The binder covers a patch on the Type VII secretion system protein EssD-like domain-containing protein from Daphnia: one face of a helix, the loop that follows it, and a neighbouring loop and strand. Aromatic side chains lie here among charged ones.

Target sequence: MSNDKSVKVKVLEKKNEYRKVYAVVRSENFGNGSTVSINNEQKKQLGIDGDYHAGHIIAKMLGGSGSDVNNLVPMHKSFNNSAYKSFEFEVRKMIEDSEKFYPGKQVEARITVSLFYNQGSNKPYRIKYDVAMYANGVEKPSYVGDFKLNENGRD

Starting minibinder, 91 residues: MEEEDEDEKEIEKMSLMLDIAKAFMDALRESPLNQEKLSKAYDLFLELRAKVKFNDVDPSSEEQLERFIEELKKLGFDDDVDERLDKILEE

Computed backbone of the complex, before any changes:
């Protein structure tokens, strides 16, 4: 068991053109995320090279680890991430608001993330989030974020 | 040129409608309302948000907001809904 309150990211599926990960996020995870801290071998394996930077799959502000390779994805430096960051903030707000409107209930976001790759690439061209809020184990309607990371996908 | 302006305005309108619904939910939380009714109102807000995809244009956004307001009125918020909407729209 880990004393670490960072969000744990679980790999559900890994194929050549597709990767799916899963995480459970609660407000107690907030403040327990970390900046990117991986070695050069890990960077190469993840496709974090050249003009690509490491991005969190589960955001640092949600408690996402920067040392968990399952939580990192290459993002091109030219990617306009303002909408992506707004979505991350909205997910945090959803958790906080759910706690306010469901007092006394255990609230969590169950987040499924799909990463899409062109054949032969380790740099995804699309990342899709499915955020399902739960209150005392009862599922609420999902909120979806779907982002194109690089239309060409070859750089 | 006009096509890009229309898309940007529609995205902005959808974002404004969600902001209005959110501000209304925040105002309801400040009221001495029955907690069960507040939880149900929030359920309706989550349904509205789920129908408005992030970074996507939805031509039915006005209809969805009107349905949200109508459902709030069915929960017993009739007079409060109209008054609060007027205040939100003045800002």
């Amino acid at each position: 068991m880990s004393n670490d309150k960072s969000v744990k990211v679980k790999v559900l599926e890994k194929k050549n053109e597709y990767r799916k990960v899963y995480a459970v996020v609660r407000s107690e995870n907030f403040g327990n995320g970390s900046t990117v801290s991986i070695n050069n071998e890990q960077k190469k394996q993840l496709g974090i090279d050249g003009d690509y930077h490491a991005g969190h799959i589960i955001a640092k502000m949600l408690g996402g680890s920067g040392s968990d390779v399952n939580n990192l994805v290459p993002m091109h430096k030219s990617f306009n991430n303002s909408a992506y960051k707004s979505f991350e903030f909205e997910v945090r707000k959803m958790i906080e608001d759910s706690e306010k409107f469901y007092p006394g209930k255990q609230v969590e976001a169950r987040i499924t993330v799909s990463l899409f790759y062109n054949q032969g690439s380790n740099k995804p061209y699309r990342i899709k989030y499915d955020v399902a809020m739960y209150a005392n184990g009862v599922e609420k309607p999902s909120y979806v974020g779907d982002f194109k990371l690089n239309e060409n996908g070859r750089d | 040129m006009e096509e890009e302006d229309e898309d940007e305005k529609e995205i902005e309108k959808m974002s404004l409608m969600l902001d209005i619904a959110k501000a209304f939910m925040d105002a309801l939380r400040e009221s001495p309302l029955n907690q069960e009714k507040l939880s149900k109102a929030y359920d309706l807000f989550l349904e509205l948000r789920a129908k408005v995809k992030f970074n996507d244009v939805d031509p039915s956004s006005e209809e969805q907001l009107e349905r949200f307001i109508e459902e709030l009125k069915k929960l017993g918020f009739d007079d409060d809904v109209d008054e609060r909407l007027d205040k939100i729209l003045e800002e």

Every structure here is predicted, and every verdict on binding is computed from those models rather than measured.

At the start, binder helix 1 lays Met25 and Arg29 against target Phe101. From helix 2, Tyr42 nestles against target Phe101 and Tyr102, Asp43 pairs with target Lys140, and Arg49 with target Glu90. Each mutant is built on the reference, the best design so far.

My read on R29M with E47I is no real difference in predicted affinity, so the reference stays. Binder Met29 keeps the arginine's contact with target Phe101 but loses Lys100, while position 47 only grazes target Pro141 either way.

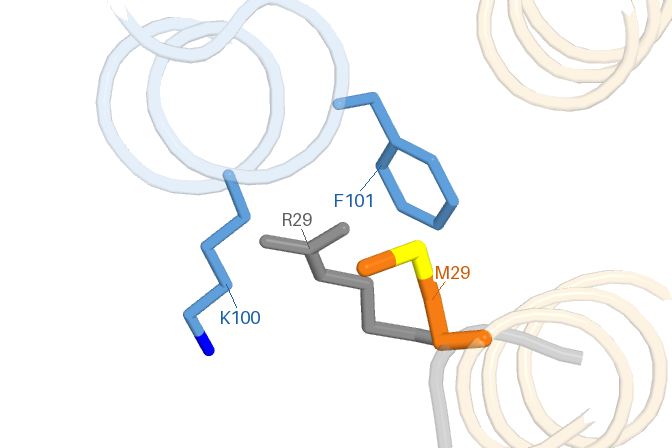
R29M beside target Lys100 and Phe101, with the old side chain gray, the new one orange and target residues blue. Throughout, dashed lines are the polar contacts of just the one model drawn; a bond that most other predictions lack is treated as absent in the text.

The consequence of Y42F with F54N is stronger predicted binding, and this becomes the reference. Binder Phe42 keeps the ring's packing without the hydrogen bonds to target Ser98. Asn54 trades broad packing, including on target Phe87, Tyr143 and Phe147, for hydrogen bonds to the backbone of Ser142 and Val144. Binder Lys53 also picks up target Glu90 and Tyr143. I cannot divide the credit between the swaps.

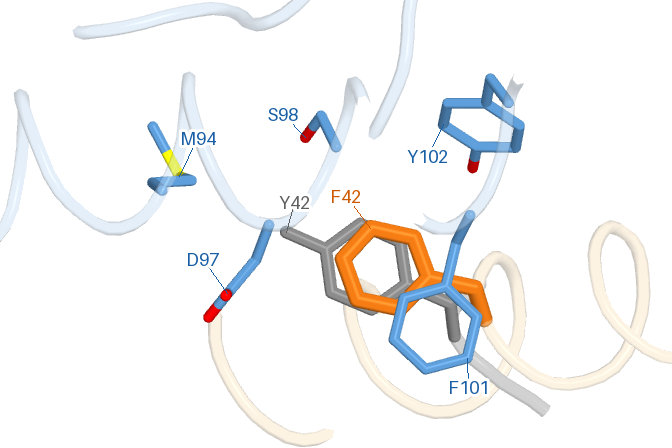
Y42F among target Met94, Asp97, Ser98, Phe101 and Tyr102.

Following R29S and L38A, the complex is predicted to be far less stable. Binder Arg29 lay against target Lys100 and Phe101, and Leu38 brushed Phe101. Shortening both may uncover that ring, but the mutant cannot be placed reliably enough to check.

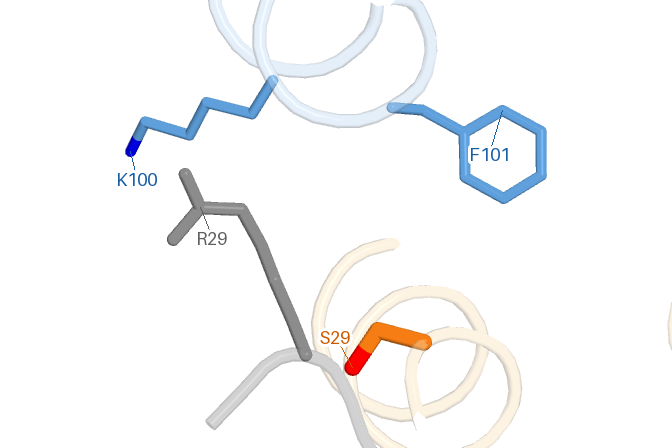
R29S beside target Lys100 and Phe101.

A note on R29V with D43N: predicted binding goes down sharply. Binder Val29 still meets target Phe101 but lets go of Lys100. Asn43 loses both the salt bridge to target Lys140 and the hydrogen bond to Tyr102, so both binder helices shed polar contacts.

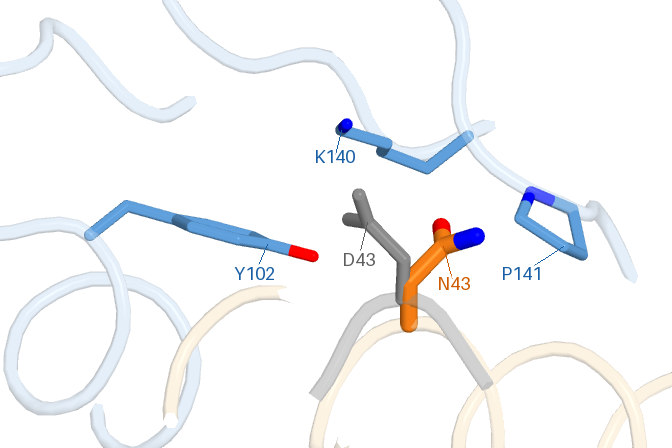
D43N beside target Tyr102, Lys140 and Pro141.

With L38D and D43N, the modelled complex seems more loosely bound. Binder Asn43 keeps the hydrogen bond to target Tyr102 this time, but a neutral amide cannot replace the salt bridge to Lys140. Binder Asp38 puts a carboxylate against target Phe101, probably a poor match.

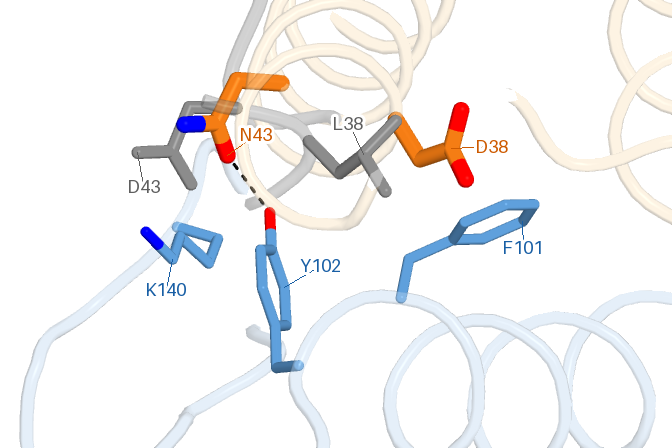
D43N and L38D with target Phe101, Tyr102 and Lys140.

In the event of A21R, affinity is expected to decrease. Binder Ala21 made no lasting contact, whereas the arginine pairs with target Asp97, close to the positive Lys93. Binder Lys22 loses its own bridge to Asp97 and Arg29 loses its packing, so the new pair seems to come at the expense of existing contacts.

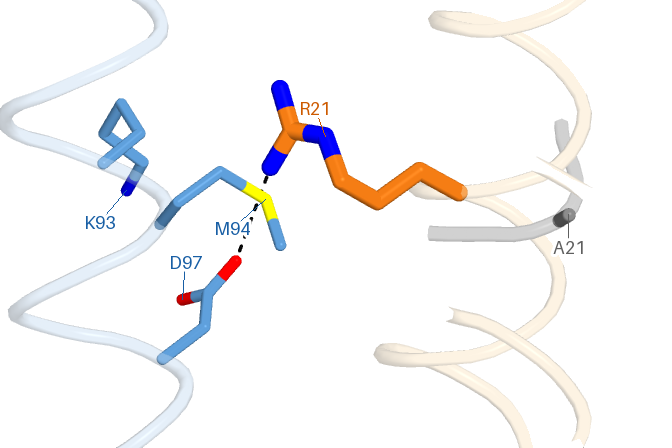
A21R near target Lys93, Met94 and Asp97, with the old binder overlaid on the new pose.

My read on R29S, Q35P, K53D and V57A is a large loss in predicted affinity. No trustworthy pose emerges. In the reference, binder Gln35 hydrogen-bonds to the backbone of target Phe101, and binder Lys53 pairs with target Glu90. A proline in the helix and a reversed charge are both plausible suspects.

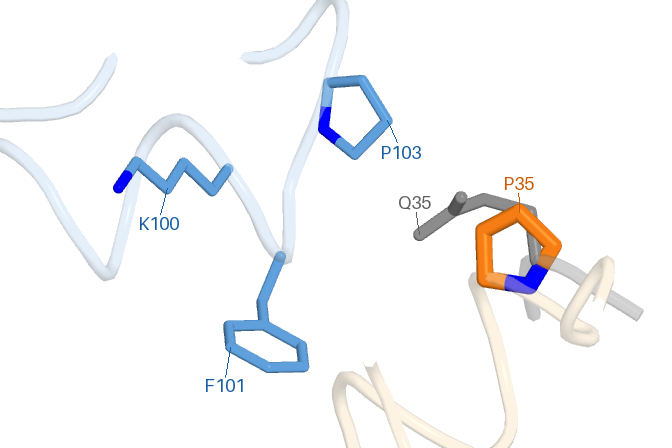
Q35P overlaid on the earlier pose, near target Lys100, Phe101 and Pro103.

The consequence of K22G with N54H is weaker predicted binding. Binder Gly22 has no side chain to pair with target Asp97. His54 keeps the backbone hydrogen bond to target Ser142 but merely rests against Val144. Either loss could matter.

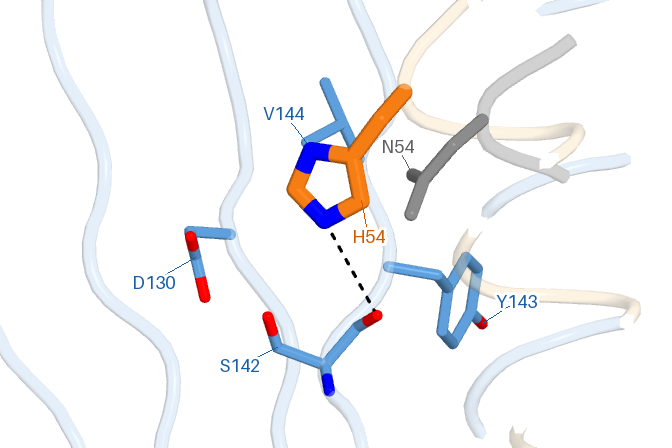
N54H beside target Asp130, Ser142, Tyr143 and Val144.

Following E10Q, R29S, F45Y and A50G, the complex is predicted to be more stable, and all four swaps enter the reference. Binder Ser29 still touches target Phe101 but releases Lys100, which now forms a salt bridge with binder Asp26. Gly50 gives up the alanine's contact with target Pro141, and neither Gln10 nor Tyr45 steadily touches the target. No single swap can claim the gain, but Arg29 is evidently dispensable in this setting.

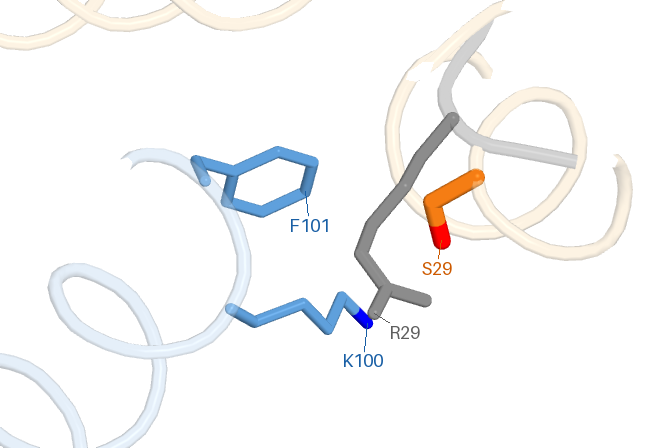
R29S with target Lys100 and Phe101.

A note on R49Y: predicted binding goes up, making this the reference. Binder Arg49 was lying only against target Met94. The tyrosine keeps that contact, adds packing against target Tyr143 and hydrogen-bonds to Glu90. A ring with a polar tip seems well suited to this greasy spot with an acidic rim.

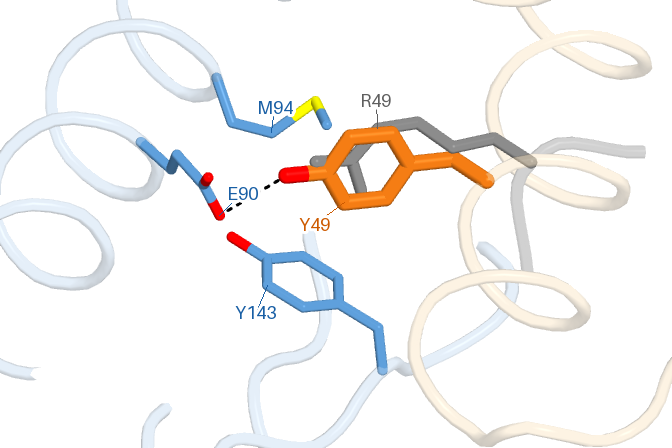
R49Y among target Glu90, Met94 and Tyr143.

With M14G and A21R, the modelled complex seems far more loosely bound. Binder Arg21 again takes target Asp97 from binder Lys22 and sits near target Lys93. Position 14 has no steady contact before or after, though glycine might loosen the binder's helix.

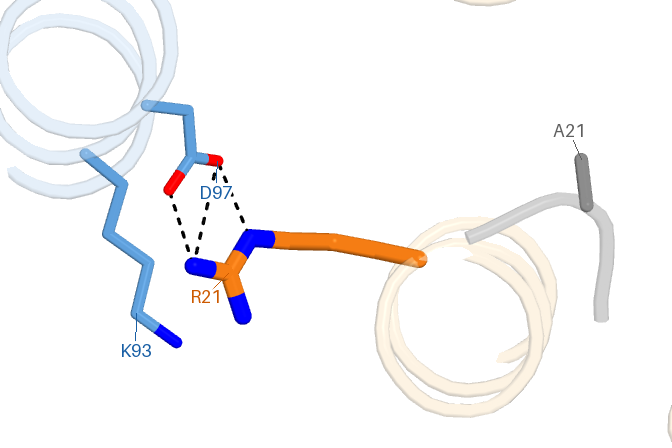
A21R near target Lys93 and Asp97, with the old binder overlaid on the new pose.

Given K22E, D43S, E47D and G50N, affinity is expected to fall steeply. The mutant has no dependable pose, so I can reason only from the reference. The swaps at binder positions 22 and 43 remove the charge partners of target Asp97 and Lys140, and Glu22 would face another acid.

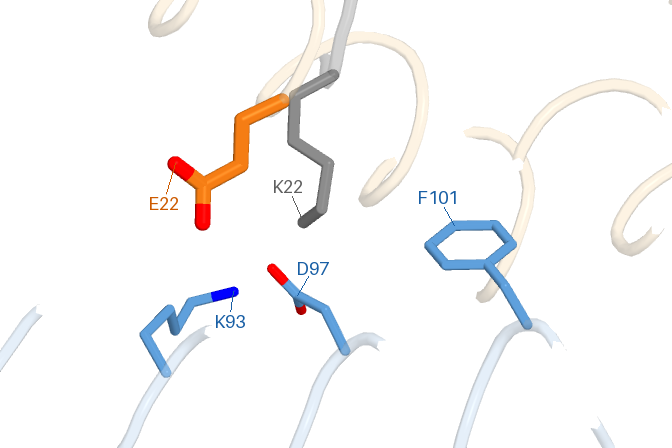
K22E overlaid on the earlier pose, near target Lys93, Asp97 and Phe101.

My read on Q35P with Y49R is a large drop in predicted affinity. Binder Arg49 forms a salt bridge with target Glu90 but loses Tyr143, undoing a favorable swap. Pro35 only skims target Pro103, where the glutamine made fuller contact, and may add to the cost.

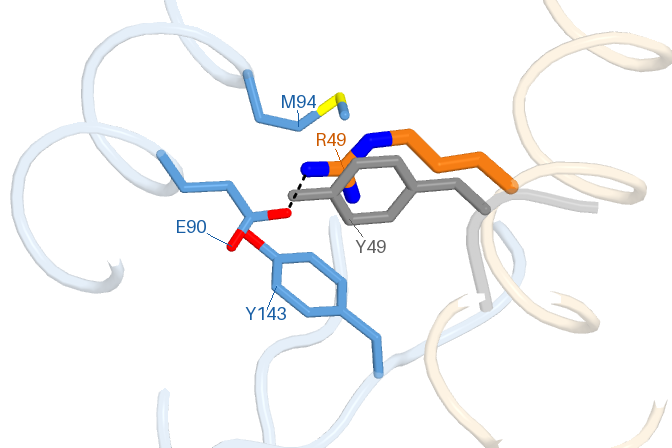
Y49R among target Glu90, Met94 and Tyr143.

The consequence of S39A with E47K is weakened binding in the model. Binder Ala39 still meets target Tyr102 but lacks the hydroxyl that bonded to the backbone of Phe101. Lys47 has only a glancing contact with target Pro141, on which the glutamate rested.

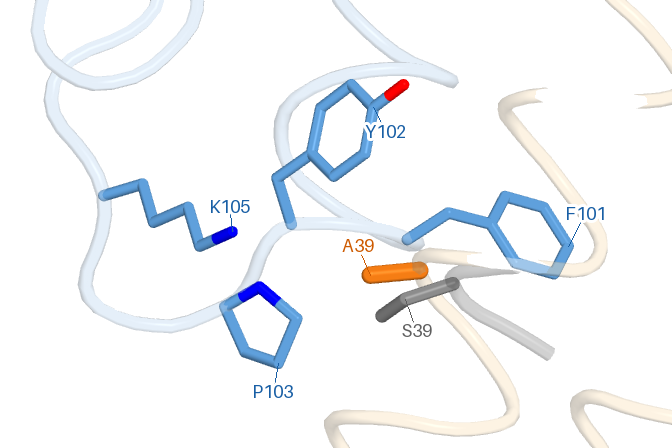
S39A beside target Phe101, Tyr102, Pro103 and Lys105.

Following A21R alone on the current reference, the complex is predicted to be much less stable. Once more binder Arg21 gains target Asp97 as binder Lys22 loses it. A large penalty therefore arises without the glycine at position 14.

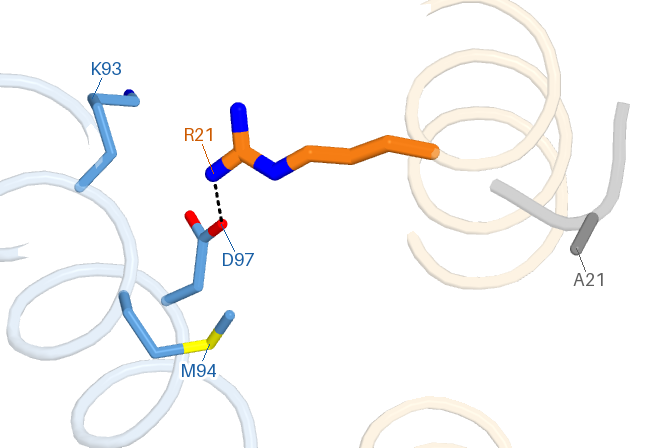
A21R beside target Lys93, Met94 and Asp97, with the old binder overlaid on the new pose.

A note on M17I with K53N: predicted binding goes down. Binder Asn53 stays against target Tyr143 and gains a hydrogen bond to the backbone of Val144, but forfeits the salt bridge to Glu90. Binder position 17 makes no steady contact, so the lost charge is my likelier suspect.

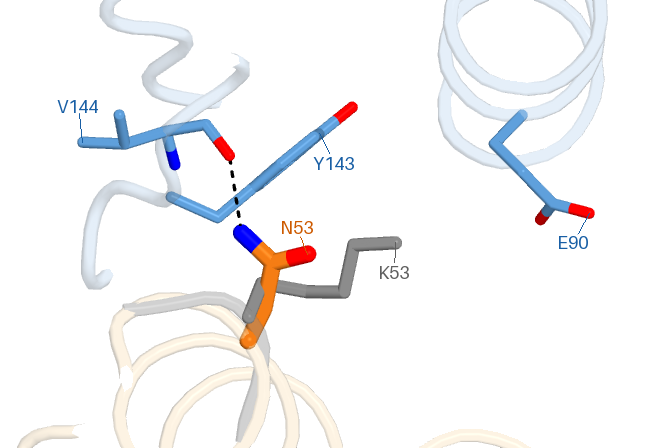
K53N beside target Glu90, Tyr143 and Val144.

With M25S, the modelled complex seems much more loosely bound. Binder Met25 lay against target Phe101, whereas serine only brushes Lys100, and binder Lys22 also loses target Asp97. Binder Leu28 now reaches Phe101, but apparently cannot make up for the long, nonpolar methionine.

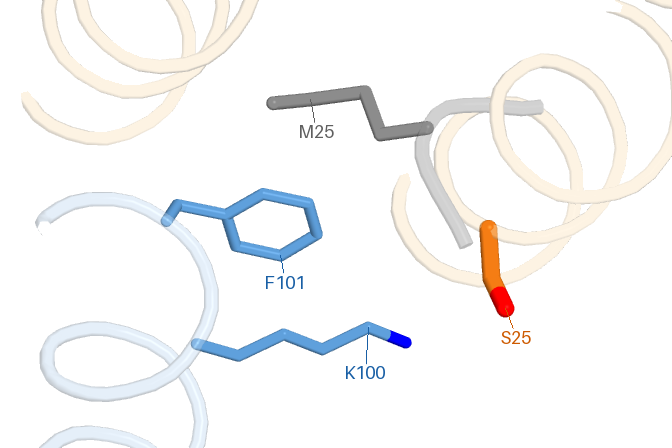
M25S beside target Lys100 and Phe101.

In the event of M25A, S39M, G50M and N54W, affinity is expected to decrease greatly. The mutant's placement is too uncertain to read contacts from. The swaps remove the binder's methionine on target Phe101 and two small side chains suited to bonding target backbone, while the added bulk may crowd the surface around target Ser142.

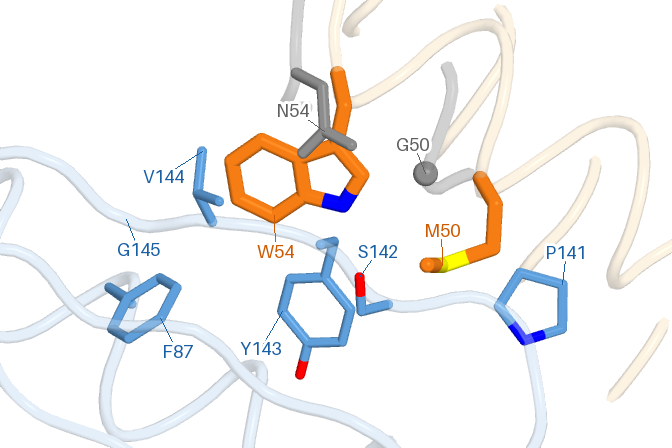
N54W and G50M overlaid on the earlier pose, near target Phe87 and Pro141 through Gly145.

The best design overall is the R49Y mutant, which also carries Y42F, F54N, E10Q, R29S, F45Y and A50G. It is predicted to bind far better than the start, through a confidently modelled interface.

Final sequence: MEEEDEDEKQIEKMSLMLDIAKAFMDALSESPLNQEKLSKAFDLYLELYGKVKNNDVDPSSEEQLERFIEELKKLGFDDDVDERLDKILEE

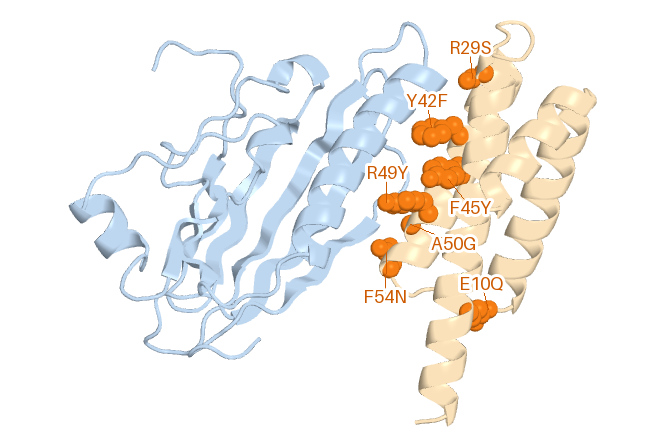
The final complex, with the target pale blue, the binder pale orange and side chains that differ from the start as orange spheres.

The predictions favor a binder that covers target Phe101 and Tyr102 with nonpolar side chains, here Met25, Leu38, Phe42 and Leu46. They also favor tyrosine over arginine at binder position 49, against target Met94, Tyr143 and Glu90. Single swaps support Met25 and Tyr49, while the case for the other contacts rests on combined swaps and modelled geometry.

Around that core, the models prefer complementary charges: binder Lys22, Asp26, Asp43 and Lys53 facing target Asp97, Lys100, Lys140 and Glu90, respectively. Small polar side chains at binder positions 39 and 54 hydrogen-bond to target backbone, and position 29 can be as small as serine. The predictions argue most directly against arginine at binder position 21 and serine at 25, and more tentatively against proline at 35 or removing the charges at 22, 43 and 53.